The target is an HTH cro/C1-type domain-containing protein from Vibrionales.

Target sequence: MLMSQEPIVIALIERRKLGNWSQEKLAASAGMSLKTYQRIERGEADIKMSQYRSITRTLKVTDLDVVLDVVGASEAAAEDVAAASRLLTSEERMLLIKLILSVKKQK

Starting minibinder, the first parent: SEEEVLEIIKKSRKLLRRIFRRFRKEKGIDKKEARKTLSVVADILKIVVVLSAILNGMENLKPIYDFDSFVDDLLEEFDKAIDEDDNQ

Structure prediction before any mutation:
Amino acid sequence: MLMSQEPIVIALIERRKLGNWSQEKLAASAGMSLKTYQRIERGEADIKMSQYRSITRTLKVTDLDVVLDVVGASEAAAEDVAAASRLLTSEERMLLIKLILSVKKQK
Amino acid sequence: SEEEVLEIIKKSRKLLRRIFRRFRKEKGIDKKEARKTLSVVADILKIVVVLSAILNGMENLKPIYDFDSFVDDLLEEFDKAIDEDDNQ
């Protein structure tokens, strides 16, 4: 619930804003209705992989760009884990953080 | 590599099972809070698994789908275990 908005969607919203795309223009160019797009941004609908690919293609961002955006926010995700999961032991939190950071390791 | 994604999935399943077992054994635990904590951790790990697949160019997504099913089963099992513990 505290993290119900997908980090991928958050990254896409930031990229839309940086490119000066309105929700209406982006939805039209990505081949979906404005209502559908708005529900995705508000976390009211799950984003489908086909929708993700249409959006990234429209915004001219690569999958790597999106991964780097989400991984760059991983420090915030670790803080969210600590705040939301007070029932976890220190060892359990560390194991979770290690898994989050394993994505951050660039190959 | 696909092998790296599979290893992350394996470790994610182990972590969820570890937390599950500890929460089940802990008497007096707030069951609603424990259930929510397990769900939050699972949601984060689903994100980790998907991002790993994207980064590694994984084409066969069945392991990702199987992980989602594992989470659903784990949460259902937790709900049943809590009910059984209450009946002791």

All structures and changes in binding described here are computed predictions, not measurements.

Should the mutant swapping binder arginine 18 to glutamate and leucine 45 to phenylalanine be considered a gain-of-binding variant?

Prediction: No, it loses binding, and the parent stays. Arg18 formed a salt bridge with target Glu91, and Leu45 rested against target Leu96 and Leu99. The mutant cannot be placed reliably, so charge repulsion and crowding are only plausible causes.

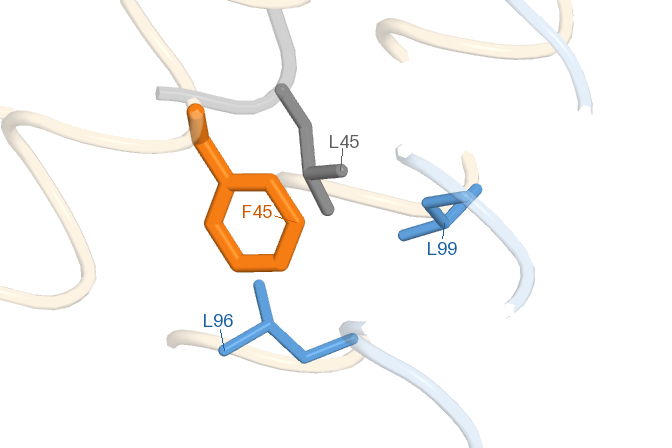
Leucine 45 to phenylalanine beside target Leu96 and Leu99, with the old side chain gray, the new one orange and target residues blue. Each close-up shows one of several predicted models, with close polar atoms joined by dashes; the text follows the consensus of the predictions, so the two can differ.

Could you check whether swapping glutamate 4 to asparagine and isoleucine 8 to alanine makes a better binder than the parent?

Prediction: No, they're on par, so neither swap is kept. Asn4 only grazes target Gln106, and Ala8, like the isoleucine, only brushes target Leu99. Both positions seem peripheral.

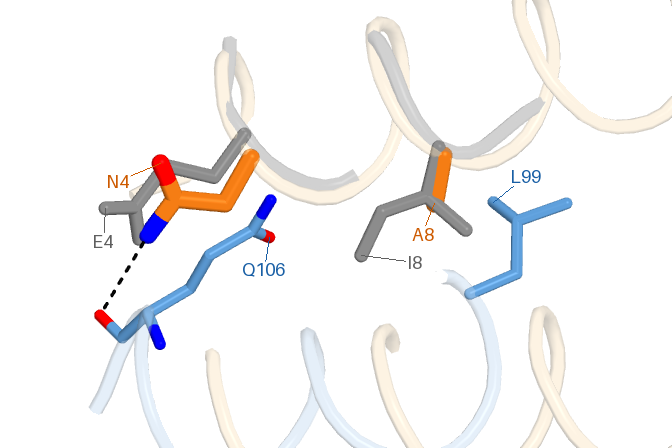
Isoleucine 8 to alanine and glutamate 4 to asparagine, near target Leu99 and Gln106.

I need a binder at least as good as the parent. Does arginine 18 to glutamate with phenylalanine 23 to tyrosine clear that bar?

Prediction: No, it falls short. Phe23 lay against target Leu87, but no dependable structure shows what tyrosine does. Both Glu18 mutants lose ground, suggesting repulsion from target Glu91, though neither isolates that swap.

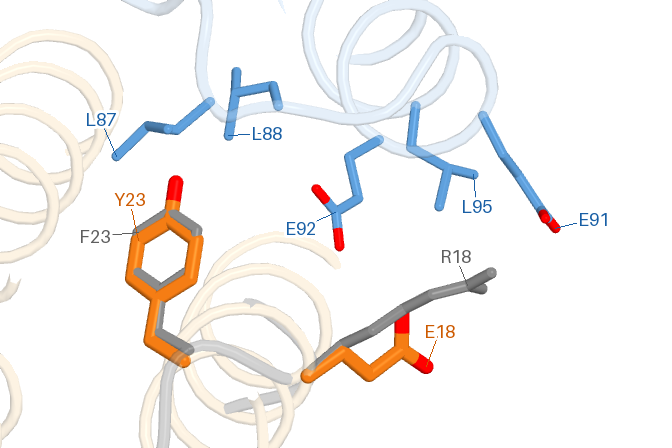
Phenylalanine 23 to tyrosine and arginine 18 to glutamate, overlaid on the parent's pose near target Leu87 and Glu91.

Does the mutant with lysine 10 to arginine, threonine 37 to alanine and valine 50 to leucine gain binding?

Prediction: Yes, it gains greatly and becomes the parent. Leu50 reaches target Val67 and Val70, where valine had no lasting contact. Ala37 meets target Ala84 and Leu87 instead of Leu88, while position 10 stays off the interface. Broader hydrophobic coverage probably outweighs the lost salt bridge between binder Glu33 and target Arg86.

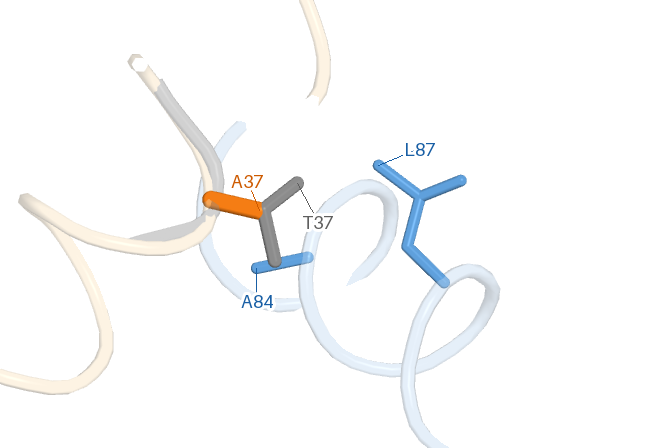
Threonine 37 to alanine, with target Ala84 and Leu87.

Is the version with alanine 34 to glycine, alanine 37 to serine and tyrosine 65 to phenylalanine a better binder than this parent?

Prediction: No, it's a much poorer binder. Ser37 adds a hydrogen bond to the backbone of target Ala84, and Phe65 engages target Glu6, Ile8, Asp46 and Ile47, where tyrosine only skimmed Glu6. However, the binder's second helix loses contacts with target Val67, Val71 and Leu96. Glycine and serine favor helices less than alanine and may unsettle it.

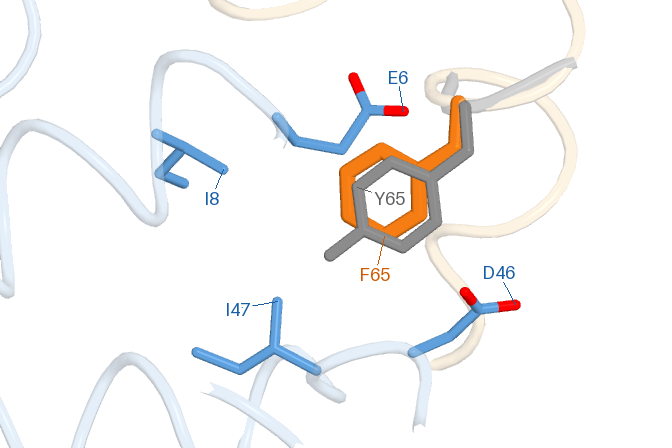
Tyrosine 65 to phenylalanine among target Glu6, Ile8, Asp46 and Ile47.

Does arginine 22 to tryptophan with valine 40 to leucine at least match the parent?

Prediction: No, it falls far short. Arg22 bonded to target Glu92 and the Leu87 backbone, while Val40 fitted against target Val81 and Ala84. Tryptophan cannot keep the salt bridge and leucine may be too bulky, but the mutant's placement is uncertain.

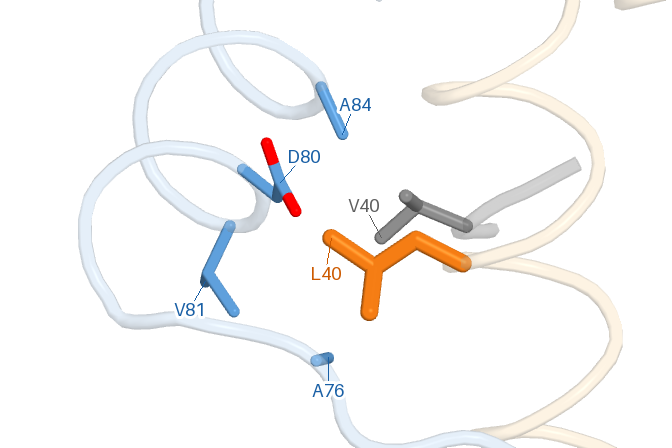
Valine 40 to leucine near target Asp80, Val81 and Ala84.

Should isoleucine 8 to threonine with arginine 18 to asparagine count as a gain in binding?

Prediction: No, it loses binding. Thr8 gains a hydrogen bond to target Gln106, but the short, neutral Asn18 gives up the salt bridge to target Glu91, probably the more valuable interaction.

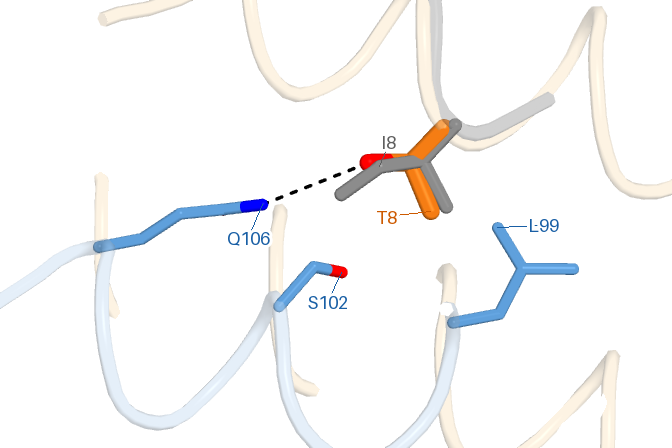
Isoleucine 8 to threonine, with target Leu99, Ser102 and Gln106.

I would be grateful for a check: do leucine 50 to arginine and serine 52 to asparagine improve on the parent?

Prediction: No, they make a poorer binder. Asn52 adds hydrogen bonds to target Ser102 and Gln106, but Arg50 abandons target Val67 and Val70. That nonpolar patch likely suits leucine better than a charged side chain.

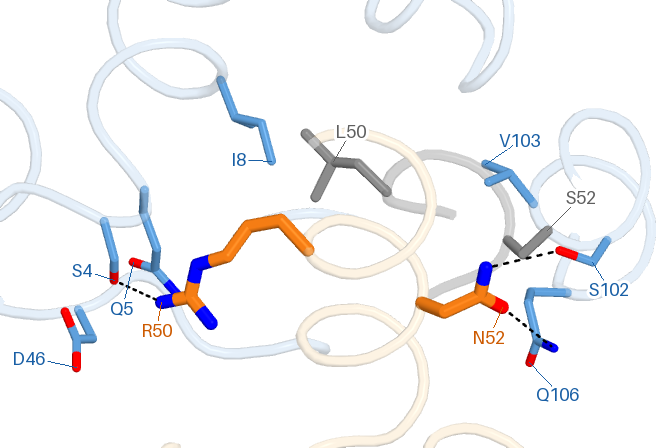
Leucine 50 to arginine and serine 52 to asparagine, with target Ile8, Ser102 and Gln106.

With the parent as the bar, does isoleucine 44 to valine plus leucine 51 to methionine clear it?

Prediction: No, it falls short. The shorter Val44 keeps target Ile100 but loses Leu96. Met51 keeps target Val67 and Val103 but loses Asp63 and Leu64. Both swaps remain hydrophobic, so shape appears to matter too.

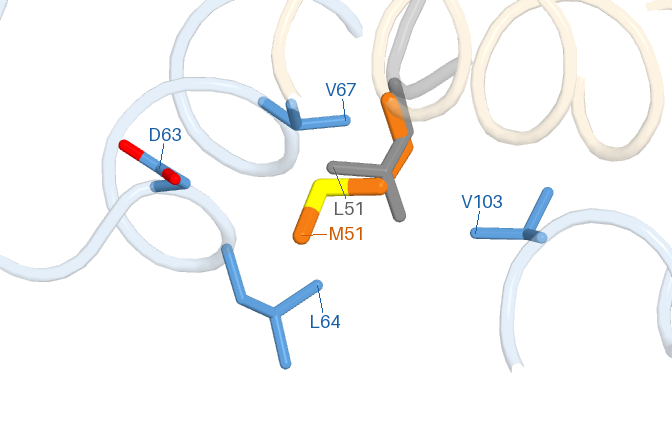
Leucine 51 to methionine among target Asp63, Leu64, Val67 and Val103.

Is the mutant with lysine 36 to glutamine, leucine 45 to lysine and asparagine 56 to glutamate a gain-of-binding variant?

Prediction: No, it loses heavily. In the parent, Lys36 pairs with target Asp80, Leu45 covers target Leu96 and Leu99, and Asn56 hydrogen-bonds to target Gln106. No trustworthy complex emerges, but breaking a salt bridge and burying a charge among leucines could both be costly.

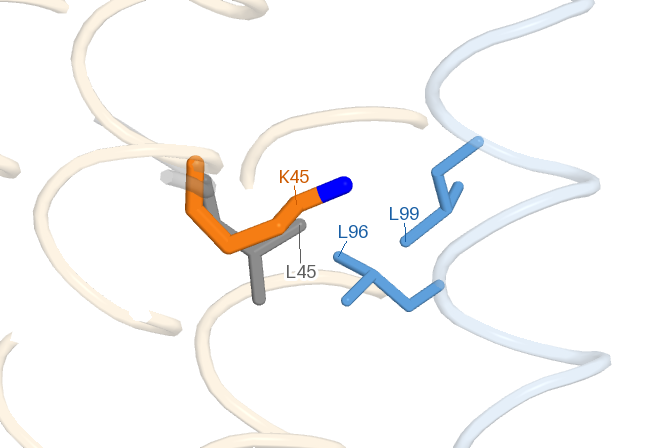
Leucine 45 to lysine beside target Leu96 and Leu99.

Do alanine 37 to threonine and leucine 51 to alanine give a better binder than the parent?

Prediction: No, a far poorer one. Thr37 returns to target Leu88, leaving Ala84 and Leu87. Ala51 only brushes target Val67 and Val103, probably leaving a hollow where leucine sat. Either swap could contribute.

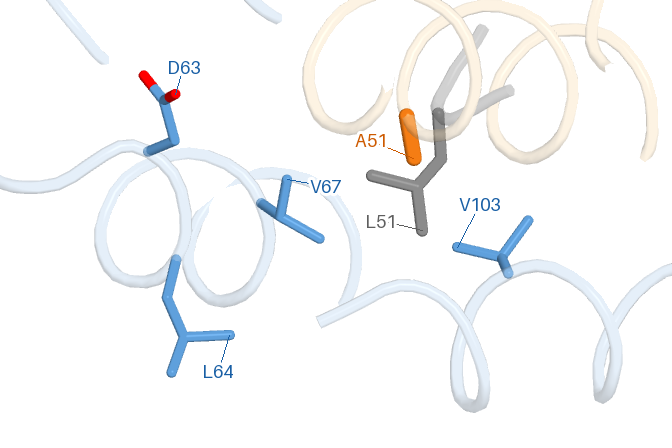
Leucine 51 to alanine, with target Asp63, Leu64, Val67 and Val103.

I need to equal the parent or better. Does glutamate 33 to alanine with aspartate 68 to leucine manage that?

Prediction: Yes, it surpasses the parent and replaces it. Ala33 grazes target Leu87 as glutamate did, Leu68 just reaches target Val70, and binder Tyr65 settles against target Glu6. These small contact changes don't clearly explain the gain.

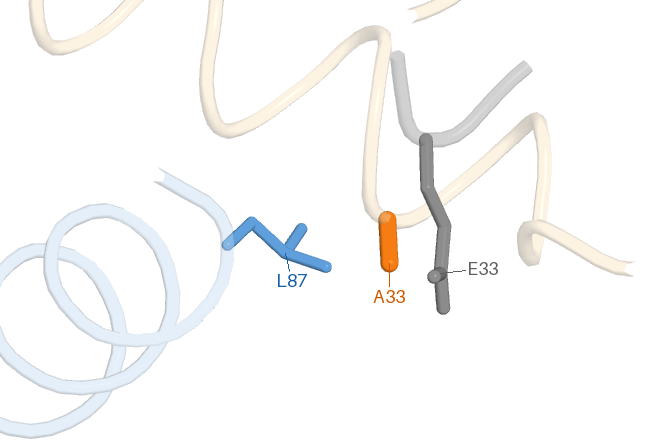
Glutamate 33 to alanine beside target Leu87.

Should leucine 51 to glutamine with asparagine 56 to tyrosine be considered a gain-of-binding mutant?

Prediction: No, it loses a great deal of binding. Gln51 keeps target Val103 but loses Asp63 and Val67, and Tyr56 trades a hydrogen bond with target Gln106 for one with the Ser102 backbone. A polar amide probably suits leucine's largely nonpolar site poorly.

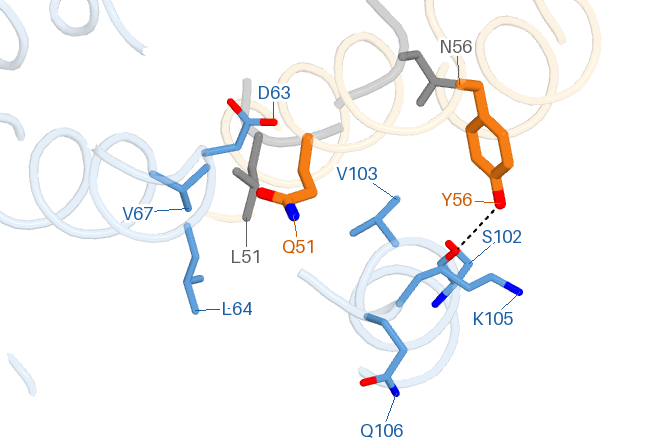
Leucine 51 to glutamine and asparagine 56 to tyrosine, with target Val67, Ser102, Val103 and Gln106.

Could you tell me whether the version with serine 52 to arginine and asparagine 56 to glutamine outdoes the parent?

Prediction: Yes, it's the better binder and the new parent. Both old residues hydrogen-bonded to target Gln106. Now Arg52 bonds to the backbone of target Ser102 and lies against Val103, while Gln56 has no lasting partner. Gripping the target's helix may be worth more than holding its tail.

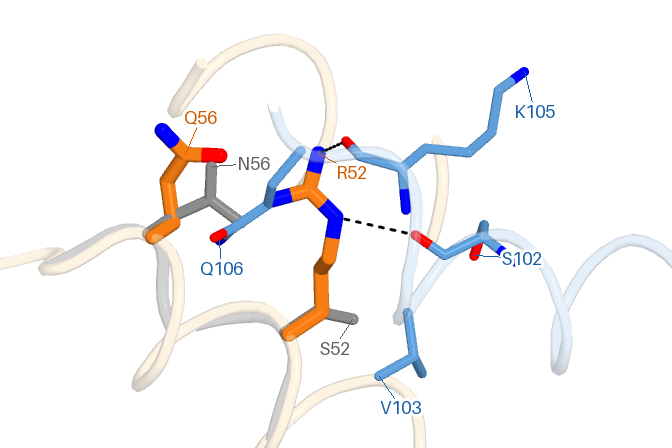
Serine 52 to arginine and asparagine 56 to glutamine, near target Ser102, Val103 and Gln106.

Is the mutant with phenylalanine 23 to tyrosine, lysine 36 to asparagine and tyrosine 65 to isoleucine at least as good as this parent?

Prediction: No, it falls well short. Tyr23 adds a hydrogen bond to the backbone of target Leu87, but Asn36 loses the salt bridge to target Asp80. Ile65 loses contact with target Pro7 and hydrogen bonds to target Glu6 and the Ile8 backbone. Those losses likely dominate.

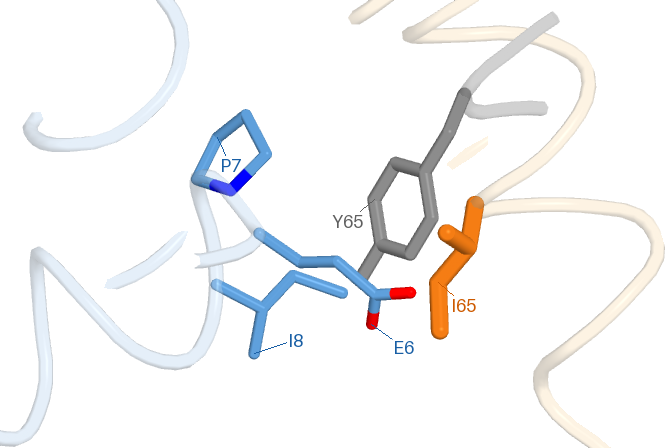
Tyrosine 65 to isoleucine, with target Glu6, Pro7 and Ile8.

Do serine 12 to lysine, arginine 18 to lysine and leucine 51 to phenylalanine together gain binding?

Prediction: No, binding drops sharply. Lys12 gains a salt bridge to target Glu92, but Lys18, despite its charge, loses the one to target Glu91. Phe51 loses target Val103, and the binder's first helix sheds contacts with target Leu96, Leu99 and Ser102. Arginine's reach and leucine's shape may both matter.

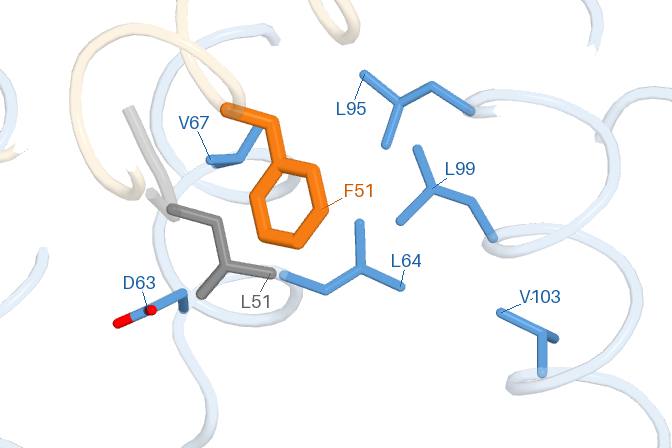
Leucine 51 to phenylalanine among target Asp63, Leu64, Val67 and Val103.

Is the version with alanine 33 to glycine and leucine 50 to phenylalanine a better binder than the parent?

Prediction: No, it's a poorer binder. Gly33 still skims target Leu87 and Phe50 still covers target Val67 and Val70, so the contacts offer no explanation. Glycine may weaken the helix, or the ring may fit less well.

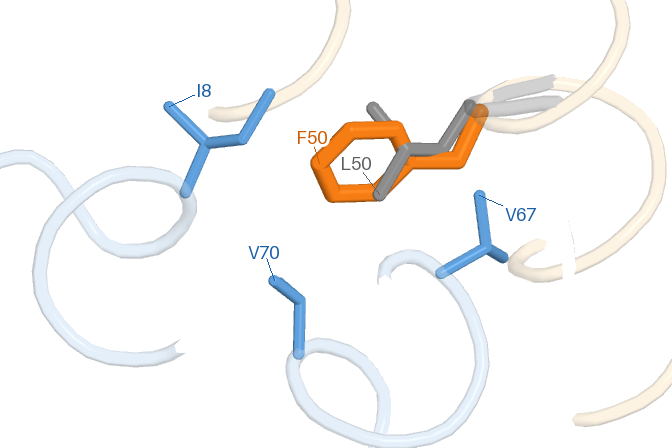
Leucine 50 to phenylalanine near target Ile8, Val67 and Val70.

Does the mutant with isoleucine 47 to methionine, arginine 52 to tryptophan and leucine 61 to tryptophan clear the bar set by the parent?

Prediction: No, it falls short. Met47 keeps target Val67, Leu68 and Val71, Trp52 spreads over target Ser102, Val103 and Gln106, and Trp61 adds target Met49 to Ile8. Binder Ile8 loses target Ser102, but the contacts don't readily explain the result. Extra bulk need not mean better fit.

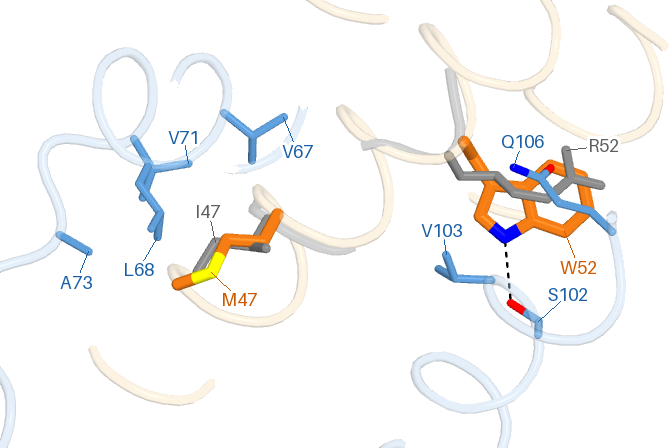
Isoleucine 47 to methionine and arginine 52 to tryptophan, with target Val67, Leu68, Val71, Ser102 and Val103.

The best design carries Arg10, Ala33, Ala37, Leu50, Arg52, Gln56 and Leu68, and is predicted to bind far better than the start.

Its sequence: SEEEVLEIIRKSRKLLRRIFRRFRKEKGIDKKAARKALSVVADILKIVVLLRAILQGMENLKPIYDFLSFVDDLLEEFDKAIDEDDNQ

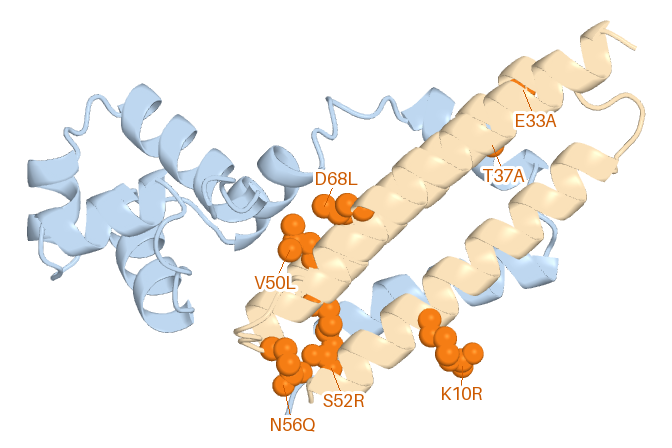
The final complex, with the target pale blue, the binder pale orange and side chains that differ from the start as orange spheres.

The predictions favor a closely fitted hydrophobic face on the binder's second helix. Ile44 and Leu45 cover target Leu96, Leu99 and Ile100, while Ile47, Leu50 and Leu51 surround target Val67. Every mutant replacing Leu51 fares worse, whether the substitute is smaller, more flexible, polar or aromatic. Small alanine appears to suit position 37.

Around that core, they favor binder Arg18, Arg22 and Lys36 opposite target Glu91, Glu92 and Asp80, with Arg52 and Tyr65 hydrogen-bonding to the target's backbone. They disfavor breaking those salt bridges, putting charge at positions 45 or 50, and introducing glycine into the second helix. Because the swaps come in groups, each single-position preference remains an inference.